# Designing an antibody Fv against a DUF177 domain-containing protein

The target was a DUF177 domain-containing protein from Flavobacteriales: MKTLKEYTIPFSSLKNGKNLFSFELNRSFFETFNWEEFIDCSFKVDLSLIKSETMLDMNFTILGEVISLCDRCMDNLKLKLNNEYRQLIKFVENEQDVFKDELEFLSINSYEINIAPYLFEYCLLSMPKKKIHQKIQDCNQENIQILEQYLLTKEKVNEKTKENDEIDSRWDKLKELKNKK

The starting Fv, numbered sequentially along each chain, was: VH: EVQLQESGPSLVKPSQTLSLTCSVTGDSVTSDAWSWIRKFPGNKLEYMGYINNGGDTDYHPSLKSRISITRDTSKNQYYLQLNSVTTEDTATYYCASWFLYVWGAGTTVTVSS VL: DIVLTQSPATLSVTPGDSVSLSCRASQSVSMMLHWYQQKSHESPRLLIKYASNLLSGIPSRFSGSGSGTDFTLSINSVETEDFGMYFCQQSLRLIRTFGGGTKLEIK

Here is the predicted structure of the unmutated complex.
């Protein structure tokens, strides 16, 4: 199990103002979280951490390339990802000060923060919900033809609209149809 | 400081659409991902879904056929729409920030004839 | 779905008792497990992030432990304001799930 110490920032030793960090994340990072759904991935995350006496203001810039399965044709799909996320963390001195905002807080006596969970979740958030080749011509045409033939014989033509909750079951049916040949 | 406030009807009839608004202050609705969560009578919590900073959404599988989360960046608001409600949708509805650090006060919606 | 099973469902104690609340995940969630308190008529309040990180402003009598599938919230010397519901929540998946809750009530 890979330790998360590599992603711990000792912010107490940082100067006030802007501090810059960079992280490169591959499959092994996500496997530490038991996330194995990327066929392959490469993320570069730039963190701008603005430290003040009262807070950390963290801006994450995520650039990634992911190999995943196309939801339309079940063939490999390369995705390029570019997103930004912001997280504020306020320092507090005692239990009575944590109240209305419910922002993430660190004790003023804290000296470090583990950002691996932020890196993990923001990379996943940067993925599009609909993972398909931009043009249908880029899809595996054999798989599409088999699926289209199944839909025409089993469902009404005017009900061919794709629904996200049926995608995995349609691929199971595609495997069945291919096996009959 | 980020603040979230739910608004909408407290009573909805079965088969109608429940529509709720979350007003976001202290942050831009486009700078984070935002969640809807509900608590049923009997103290069960259900995460309903989110809208991310780019406007993409995802939903709990049991709700996908009748839920929609949208936003209006000019009003700094995001919305929950739940179609074809039944009495089982009676709950307190919360909006919340992505990491669930910030929650709205909640709004109780009763679905009753 | 990652199912979180909390036990016990109800825990009746006297102020001053020390207690442990359990959360078991149906599959490993690594450290991506969080604990909330909810009192009557209030929004959930985050207590512990990432299994063991006590949020500042939360009393030090609260602590969390565990990783993978088995997690524990401990309250050392329960106080009267601690009575209420406690939920665990996983964030390994973007669609979160919550445990069924443990009610901490006065004996």
């Amino acid at each position: 199990m890979k330790t998360l110490k590599e992603y711990t920032i000792p912010f107490s030793s940082l100067k006030n103002g802007k501090n810059l960090f960079s992280f490169e994340l591959n499959r092994s990072f996500f496997e530490t979280f038991n996330w194995e759904e990327f066929i392959d991935c490469s993320f570069k995350v730039d963190l701008s951490l603005i430290k003040s006496e009262t807070m950390l203001d963290m801006n994450f810039t995520i650039l990634g390339e992911v190999i995943s399965l196309c939801d339309r044709c079940m063939d490999n799909l390369k995705l390029k990802l570019n997103n930004e996320y912001r997280q504020l963390i306020k320092f507090v001195e005692n239990e009575q000060d944590v109240f209305k905002d419910e922002l993430e807080f660190l004790s003023i006596n804290s000296y470090e923060i583990n950002i691996a969970p932020y890196l993990f979740e923001y990379c996943l958030l940067s993925m599009p919900k609909k993972k398909i080749h931009q043009k249908i011509q880029d899809c595996n045409q054999e798989n599409i033809q088999i699926l289209e033939q199944y839909l025409l014989t089993k469902e009404k033509v005017n009900e061919k609209t794709k629904e996200n909750d049926e995608i995995d079951s349609r691929w199971d049916k595609l495997k069945e149809l291919k096996n009959k040949k | 400081e980020v603040q979230l406030q739910e608004s909408g009807p407290s009573l909805v009839k079965p088969s109608q659409t429940l529509s709720l608004t979350c007003s976001v202050t202290g942050d831009s609705v486009t700078s984070d991902a935002w969640s809807w969560i509900r608590k049923f009578p009997g103290n069960k919590l259900e995460y309903m879904g989110y809208i991310n900073n780019g406007g993409d959404t995802d939903y709990h599988p049991s709700l996908k056929s009748r839920i929609s989360i949208t936003r209006d960046t000019s009003k700094n608001q995001y919305y929950l729409q739940l179609n074809s409600v039944t009495t089982e949708d009676t709950a307190t509805y919360y909006c919340a920030s992505w990491f669930l650090y910030v929650w709205g006060a909640g709004t109780t919606v009763t679905v009753s004839s | 779905d990652i199912v979180l099973t909390q036990s016990p469902a109800t825990l009746s104690v006297t102020p001053g008792d020390s207690v442990s609340l359990s959360c078991r995940a149906s599959q490993s969630v690594s450290m991506m497990l969080h604990w909330y308190q909810q009192k009557s008529h209030e929004s959930p309040r985050l207590l512990i992030k990432y299994a063991s990180n006590l949020l500042s402003g939360i009393p030090s009598r609260f602590s969390g432990s565990g990783s993978g599938t088995d997690f524990t919230l401990s309250i050392n010397s329960v106080e009267t304001e601690d009575f209420g519901m406690y939920f665990c929540q996983q964030s390994l998946r973007l669609i979160r799930t919550f445990g069924g809750g443990t009610k901490l009530e006065i004996k």

All structures and outcomes were computed rather than measured, with changes in binding judged by how a structure prediction model scored each variant's interface.

1. The first trial swapped light Y to L at position 50 and light L to F at position 94. The old residues had rested against target P117 and target L124 and L125, respectively. By the score, the variant was far inferior to the starting baseline. It could not be placed reliably on the target, so neither swap could be singled out.

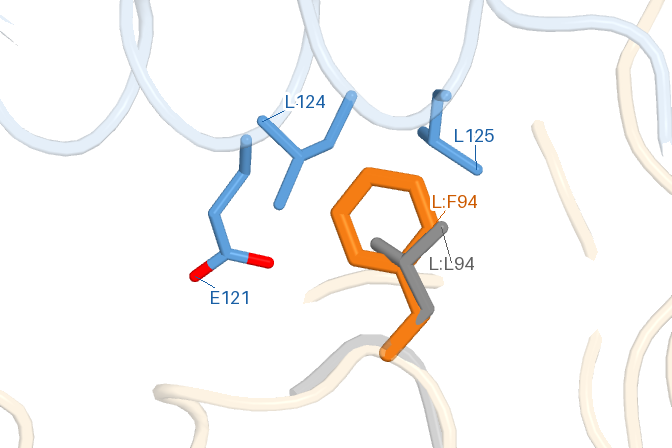
Light L to F at position 94, overlaid on the earlier pose, with the old side chain gray, the new orange, and target E121, L124 and L125 blue. Here and below, any dashes link polar atoms that lie close in one sampled model; some don't hold up in repeat predictions, and the text doesn't count them.

2. Light L to S at position 94 replaced the leucine lying against target L124 and L125. This single swap was far inferior by the score. No dependable pose emerged, but this baseline may have relied on that hydrophobic contact.

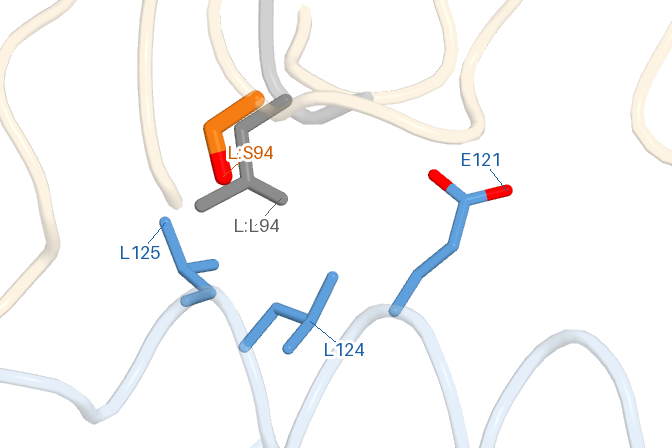
Light L to S at position 94, near target L124 and L125.

3. Heavy D to Y at position 56 and F to L at position 99 joined light Y to K at position 50. Heavy D56 had grazed target P128, heavy F99 had nestled among target Y118, E121 and Y122, and light Y50 had met target P117. The score rated the result far inferior. Its placement was too uncertain to explain why.

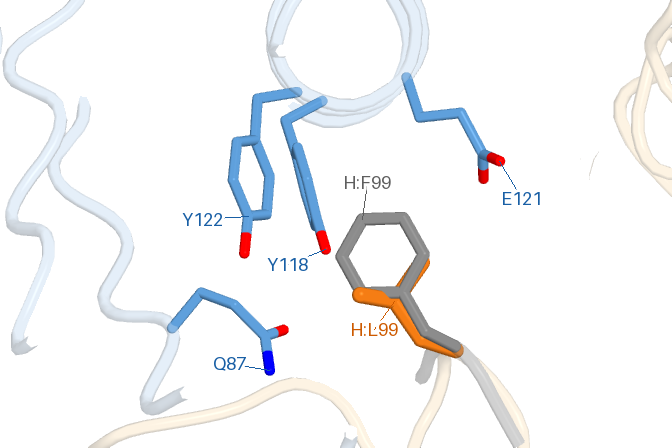
Heavy F to L at position 99, overlaid on the earlier pose beside target Y118, E121 and Y122.

4. This trial combined heavy N to E at position 53, heavy V to R at position 102 and light R to K at position 96. In that order, the originals had hydrogen-bonded to target E84's backbone, touched target L103 and paired with target E121. The combination was inferior by the score. Heavy R102 gained a salt bridge to target E102, but the backbone bond and the bridge to E121 disappeared, perhaps outweighing it.

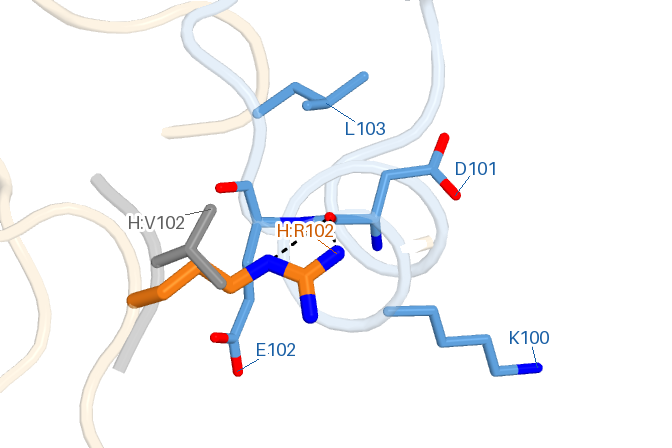
Heavy V to R at position 102, near target E102 and L103.

5. The heavy chain took S to N at position 31, N to L at position 53 and F to Y at position 99. The serine had brushed target R86, the asparagine had engaged target E84 and Y85, and the phenylalanine had met target Y118, E121 and Y122. The variant proved far inferior by the score, with no trustworthy pose to reveal the cause.

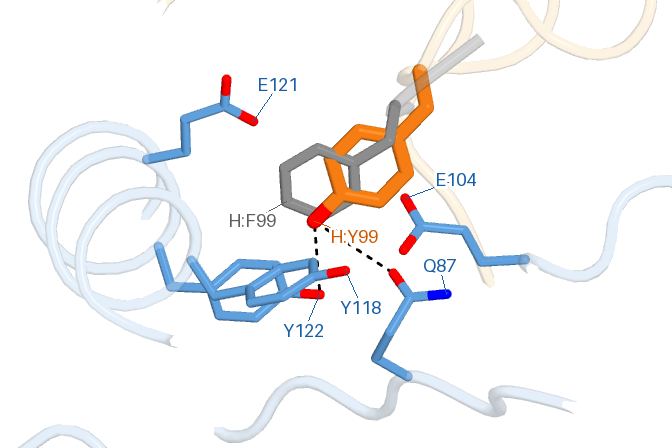
Heavy F to Y at position 99, near target Y118, E121 and Y122.

6. Heavy Y to R at position 101 replaced a tyrosine that had contacted target L103 and hydrogen-bonded to target E104 and Y118. The swap was superior by the score and entered the baseline. The arginine lay along target L103 and F105, while heavy V2 gained a backbone hydrogen bond to target D101. A positive side chain probably suited this acidic stretch.

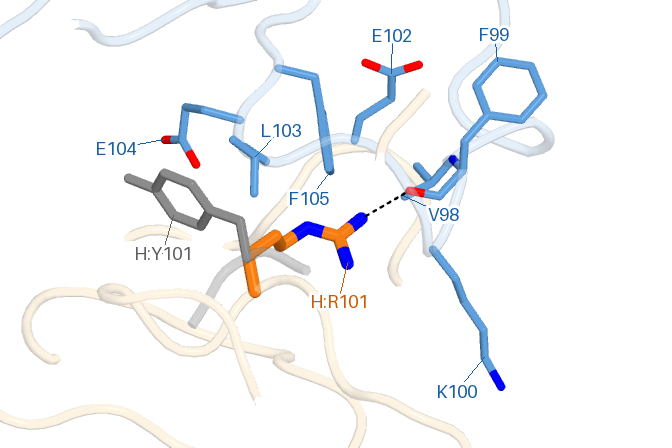
Heavy Y to R at position 101, near target L103, E104 and F105.

7. Heavy F to R at position 99 came with light M to F at position 31 and L to S at position 94. Heavy F99 had contacted target Y118, E121 and Y122, light M31 target F33, and light L94 target L124 and L125. The score judged the trio superior, and all were carried forward. Heavy R99 kept the old packing, hydrogen-bonded to target Q87 and formed a salt bridge with target E121. Light F31 spread across target M1, L4, F33 and P117. These gains may have offset several lost hydrogen bonds and the serine that had been so costly alone.

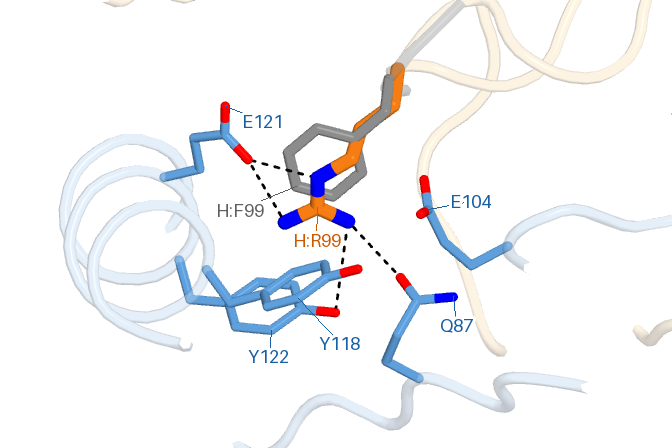
Heavy F to R at position 99, near target Q87, E121 and Y122.

8. The swaps were heavy Y to F at position 50, heavy R to M at position 99 and light S to D at position 56. The tyrosine had touched target L125, the arginine had bonded to target Q87 and E121, and the serine had met target F105. This design was far inferior by the score. No reliable pose resulted, though methionine's lack of charge plausibly contributed.

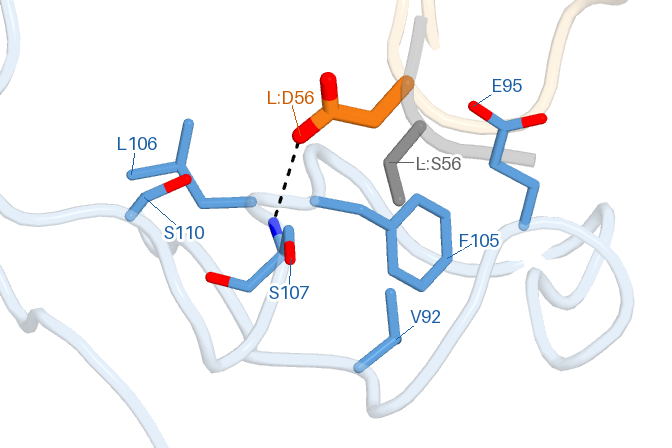
Light S to D at position 56, near target E95 and F105.

9. Heavy Y to D at position 50 and R to G at position 101 accompanied light S to R at position 94. Heavy Y50 had leaned on target L125, heavy R101 had touched target L103 and F105 and now bridged to E104, and light S94 had skimmed target L124. By the score, the outcome was inferior. Light R94 reached target L125, but both new heavy residues scarcely met the target, suggesting that the shortening cost too much contact.

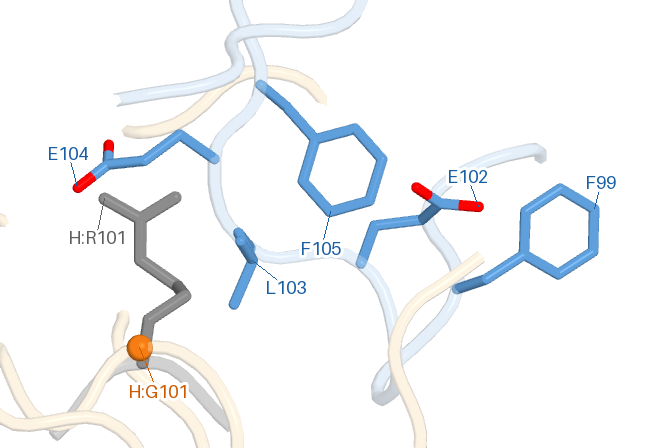
Heavy R to G at position 101, near target L103, E104 and F105.

10. Heavy S to L at position 97 and light S to I at position 56 replaced serines that had grazed target L103 and rested on target F105, respectively. The score was essentially level, so the baseline stayed. Heavy L97 found no steady partner. Light I56 added target V92, L106 and S107, but light L55 lost target F105, possibly cancelling the benefit.

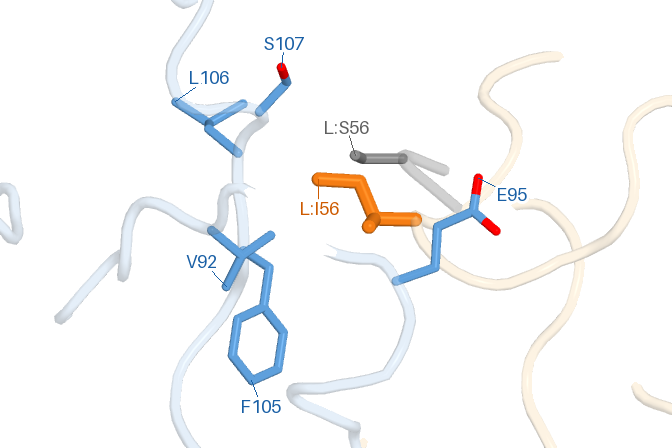
Light S to I at position 56, near target V92, F105 and L106.

11. Heavy R to F at position 99 was paired with light R to K at position 93. The heavy arginine had bonded to target Q87 and E121, and the light one had lain against target W35. The pair was far inferior by the score. Heavy F99 preserved the packing without the polar bonds, a likely cost even though light K93 bridged to target E37 and light R96 to target E121.

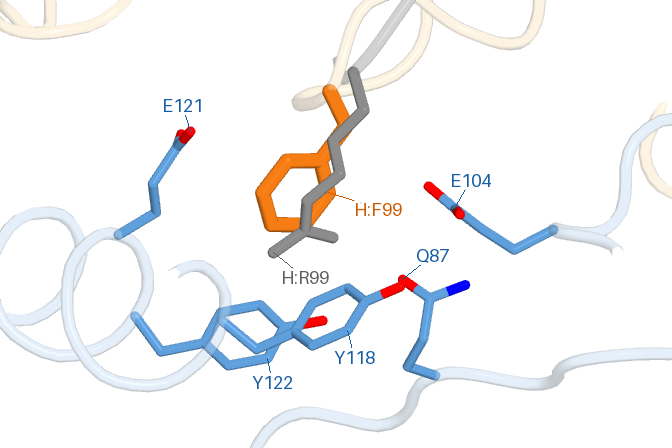
Heavy R to F at position 99, near target Q87, Y118 and E121.

12. This trial made heavy G to N at position 54 and light L to T at position 92. The glycine had lacked a steady contact, while the leucine had pressed against target F33 and F120. Superior by the score, this variant became the baseline. Both new residues touched the target only lightly, so the benefit may have been indirect: heavy N52 and N53 regained hydrogen bonds to the backbones of target L125 and E84, and heavy N53 added one to target N83.

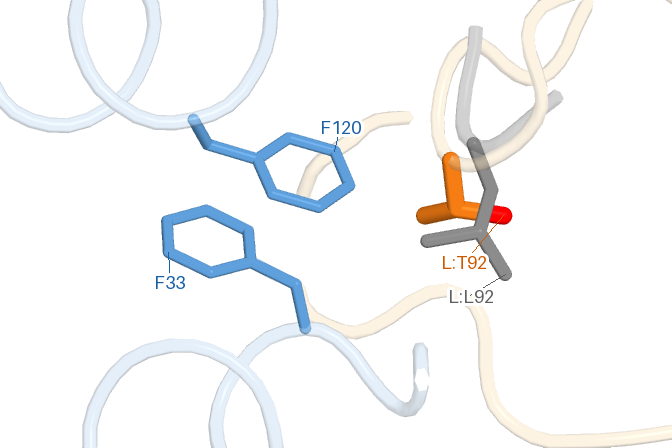
Light L to T at position 92, near target F33 and F120.

13. Heavy R to W at position 99 came with light M to G at position 32. The arginine had bonded to target Q87, E121 and Y122, and the methionine had covered target F33, F120 and E121. The score marked this variant far inferior. Tryptophan kept the packing and the bond to target Q87 but offered no salt bridge, while glycine made no lasting contact. Either loss could have mattered.

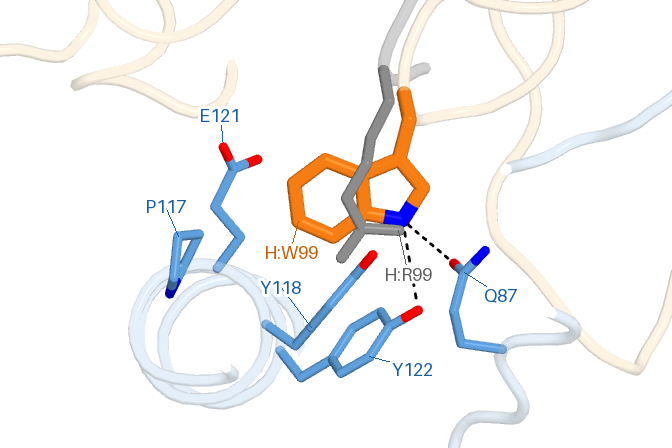
Heavy R to W at position 99, near target Q87, E121 and Y122.

14. Heavy N to Q at position 54 and R to F at position 99 joined light R to K at position 93. Heavy N54 had brushed target N83, heavy R99 had bonded to target Q87, E121 and Y122, and light R93 had engaged target N34, W35 and E37. The result was inferior by the score. Heavy F99 lost the polar bonds, and light K93 kept only the bridge to target E37. Heavy Q54 hydrogen-bonded to target N82 and N83, perhaps softening the setback relative to trial 11.

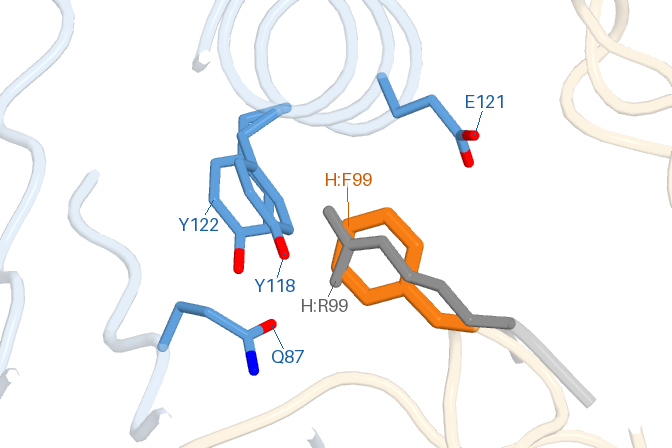
Heavy R to F at position 99, near target Q87, E121 and Y122.

The best design came from trial 12 and was far superior to the start by the score, with a confidently predicted interface. It carried heavy N54, R99 and R101 and light F31, T92 and S94: VH: EVQLQESGPSLVKPSQTLSLTCSVTGDSVTSDAWSWIRKFPGNKLEYMGYINNNGDTDYHPSLKSRISITRDTSKNQYYLQLNSVTTEDTATYYCASWRLRVWGAGTTVTVSS VL: DIVLTQSPATLSVTPGDSVSLSCRASQSVSFMLHWYQQKSHESPRLLIKYASNLLSGIPSRFSGSGSGTDFTLSINSVETEDFGMYFCQQSTRSIRTFGGGTKLEIK

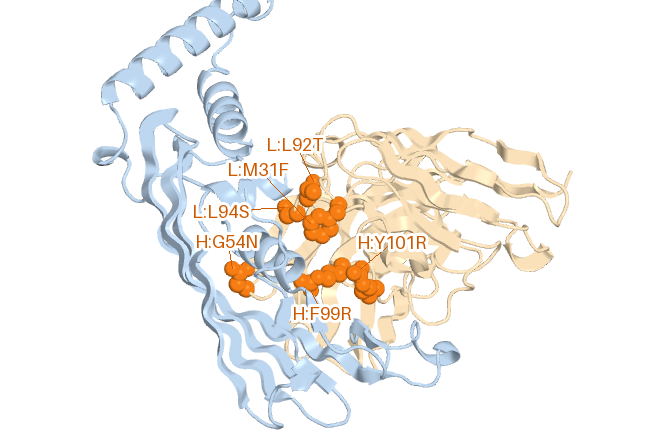
The final complex, with the target pale blue, the binder pale orange and the changed side chains as orange spheres.

The predictions favored arginine at heavy 99, where it could both pack against target Y118 and Y122 and bond to target Q87 and E121. Every variant that removed it was inferior, although each carried other swaps too. They also favored arginine at heavy 101, beside target E104, the only improvement isolated by a single swap.

Around these, the preferred design kept hydrophobic bulk at light 31 and 32 against target F33, and aromatic rings at heavy 50 and 98 against target L125 and at light 50 against target P117. Asparagines at heavy 52 and 53 bonded to the target's backbone, and arginine at light 93 met target W35 and E37. The predictions argued against uncharged replacements for heavy R99 and, less certainly, against glycine at heavy 101 or light 32. Serine at light 94 was tolerated alongside heavy R99 and light F31, but was a swap to avoid on its own.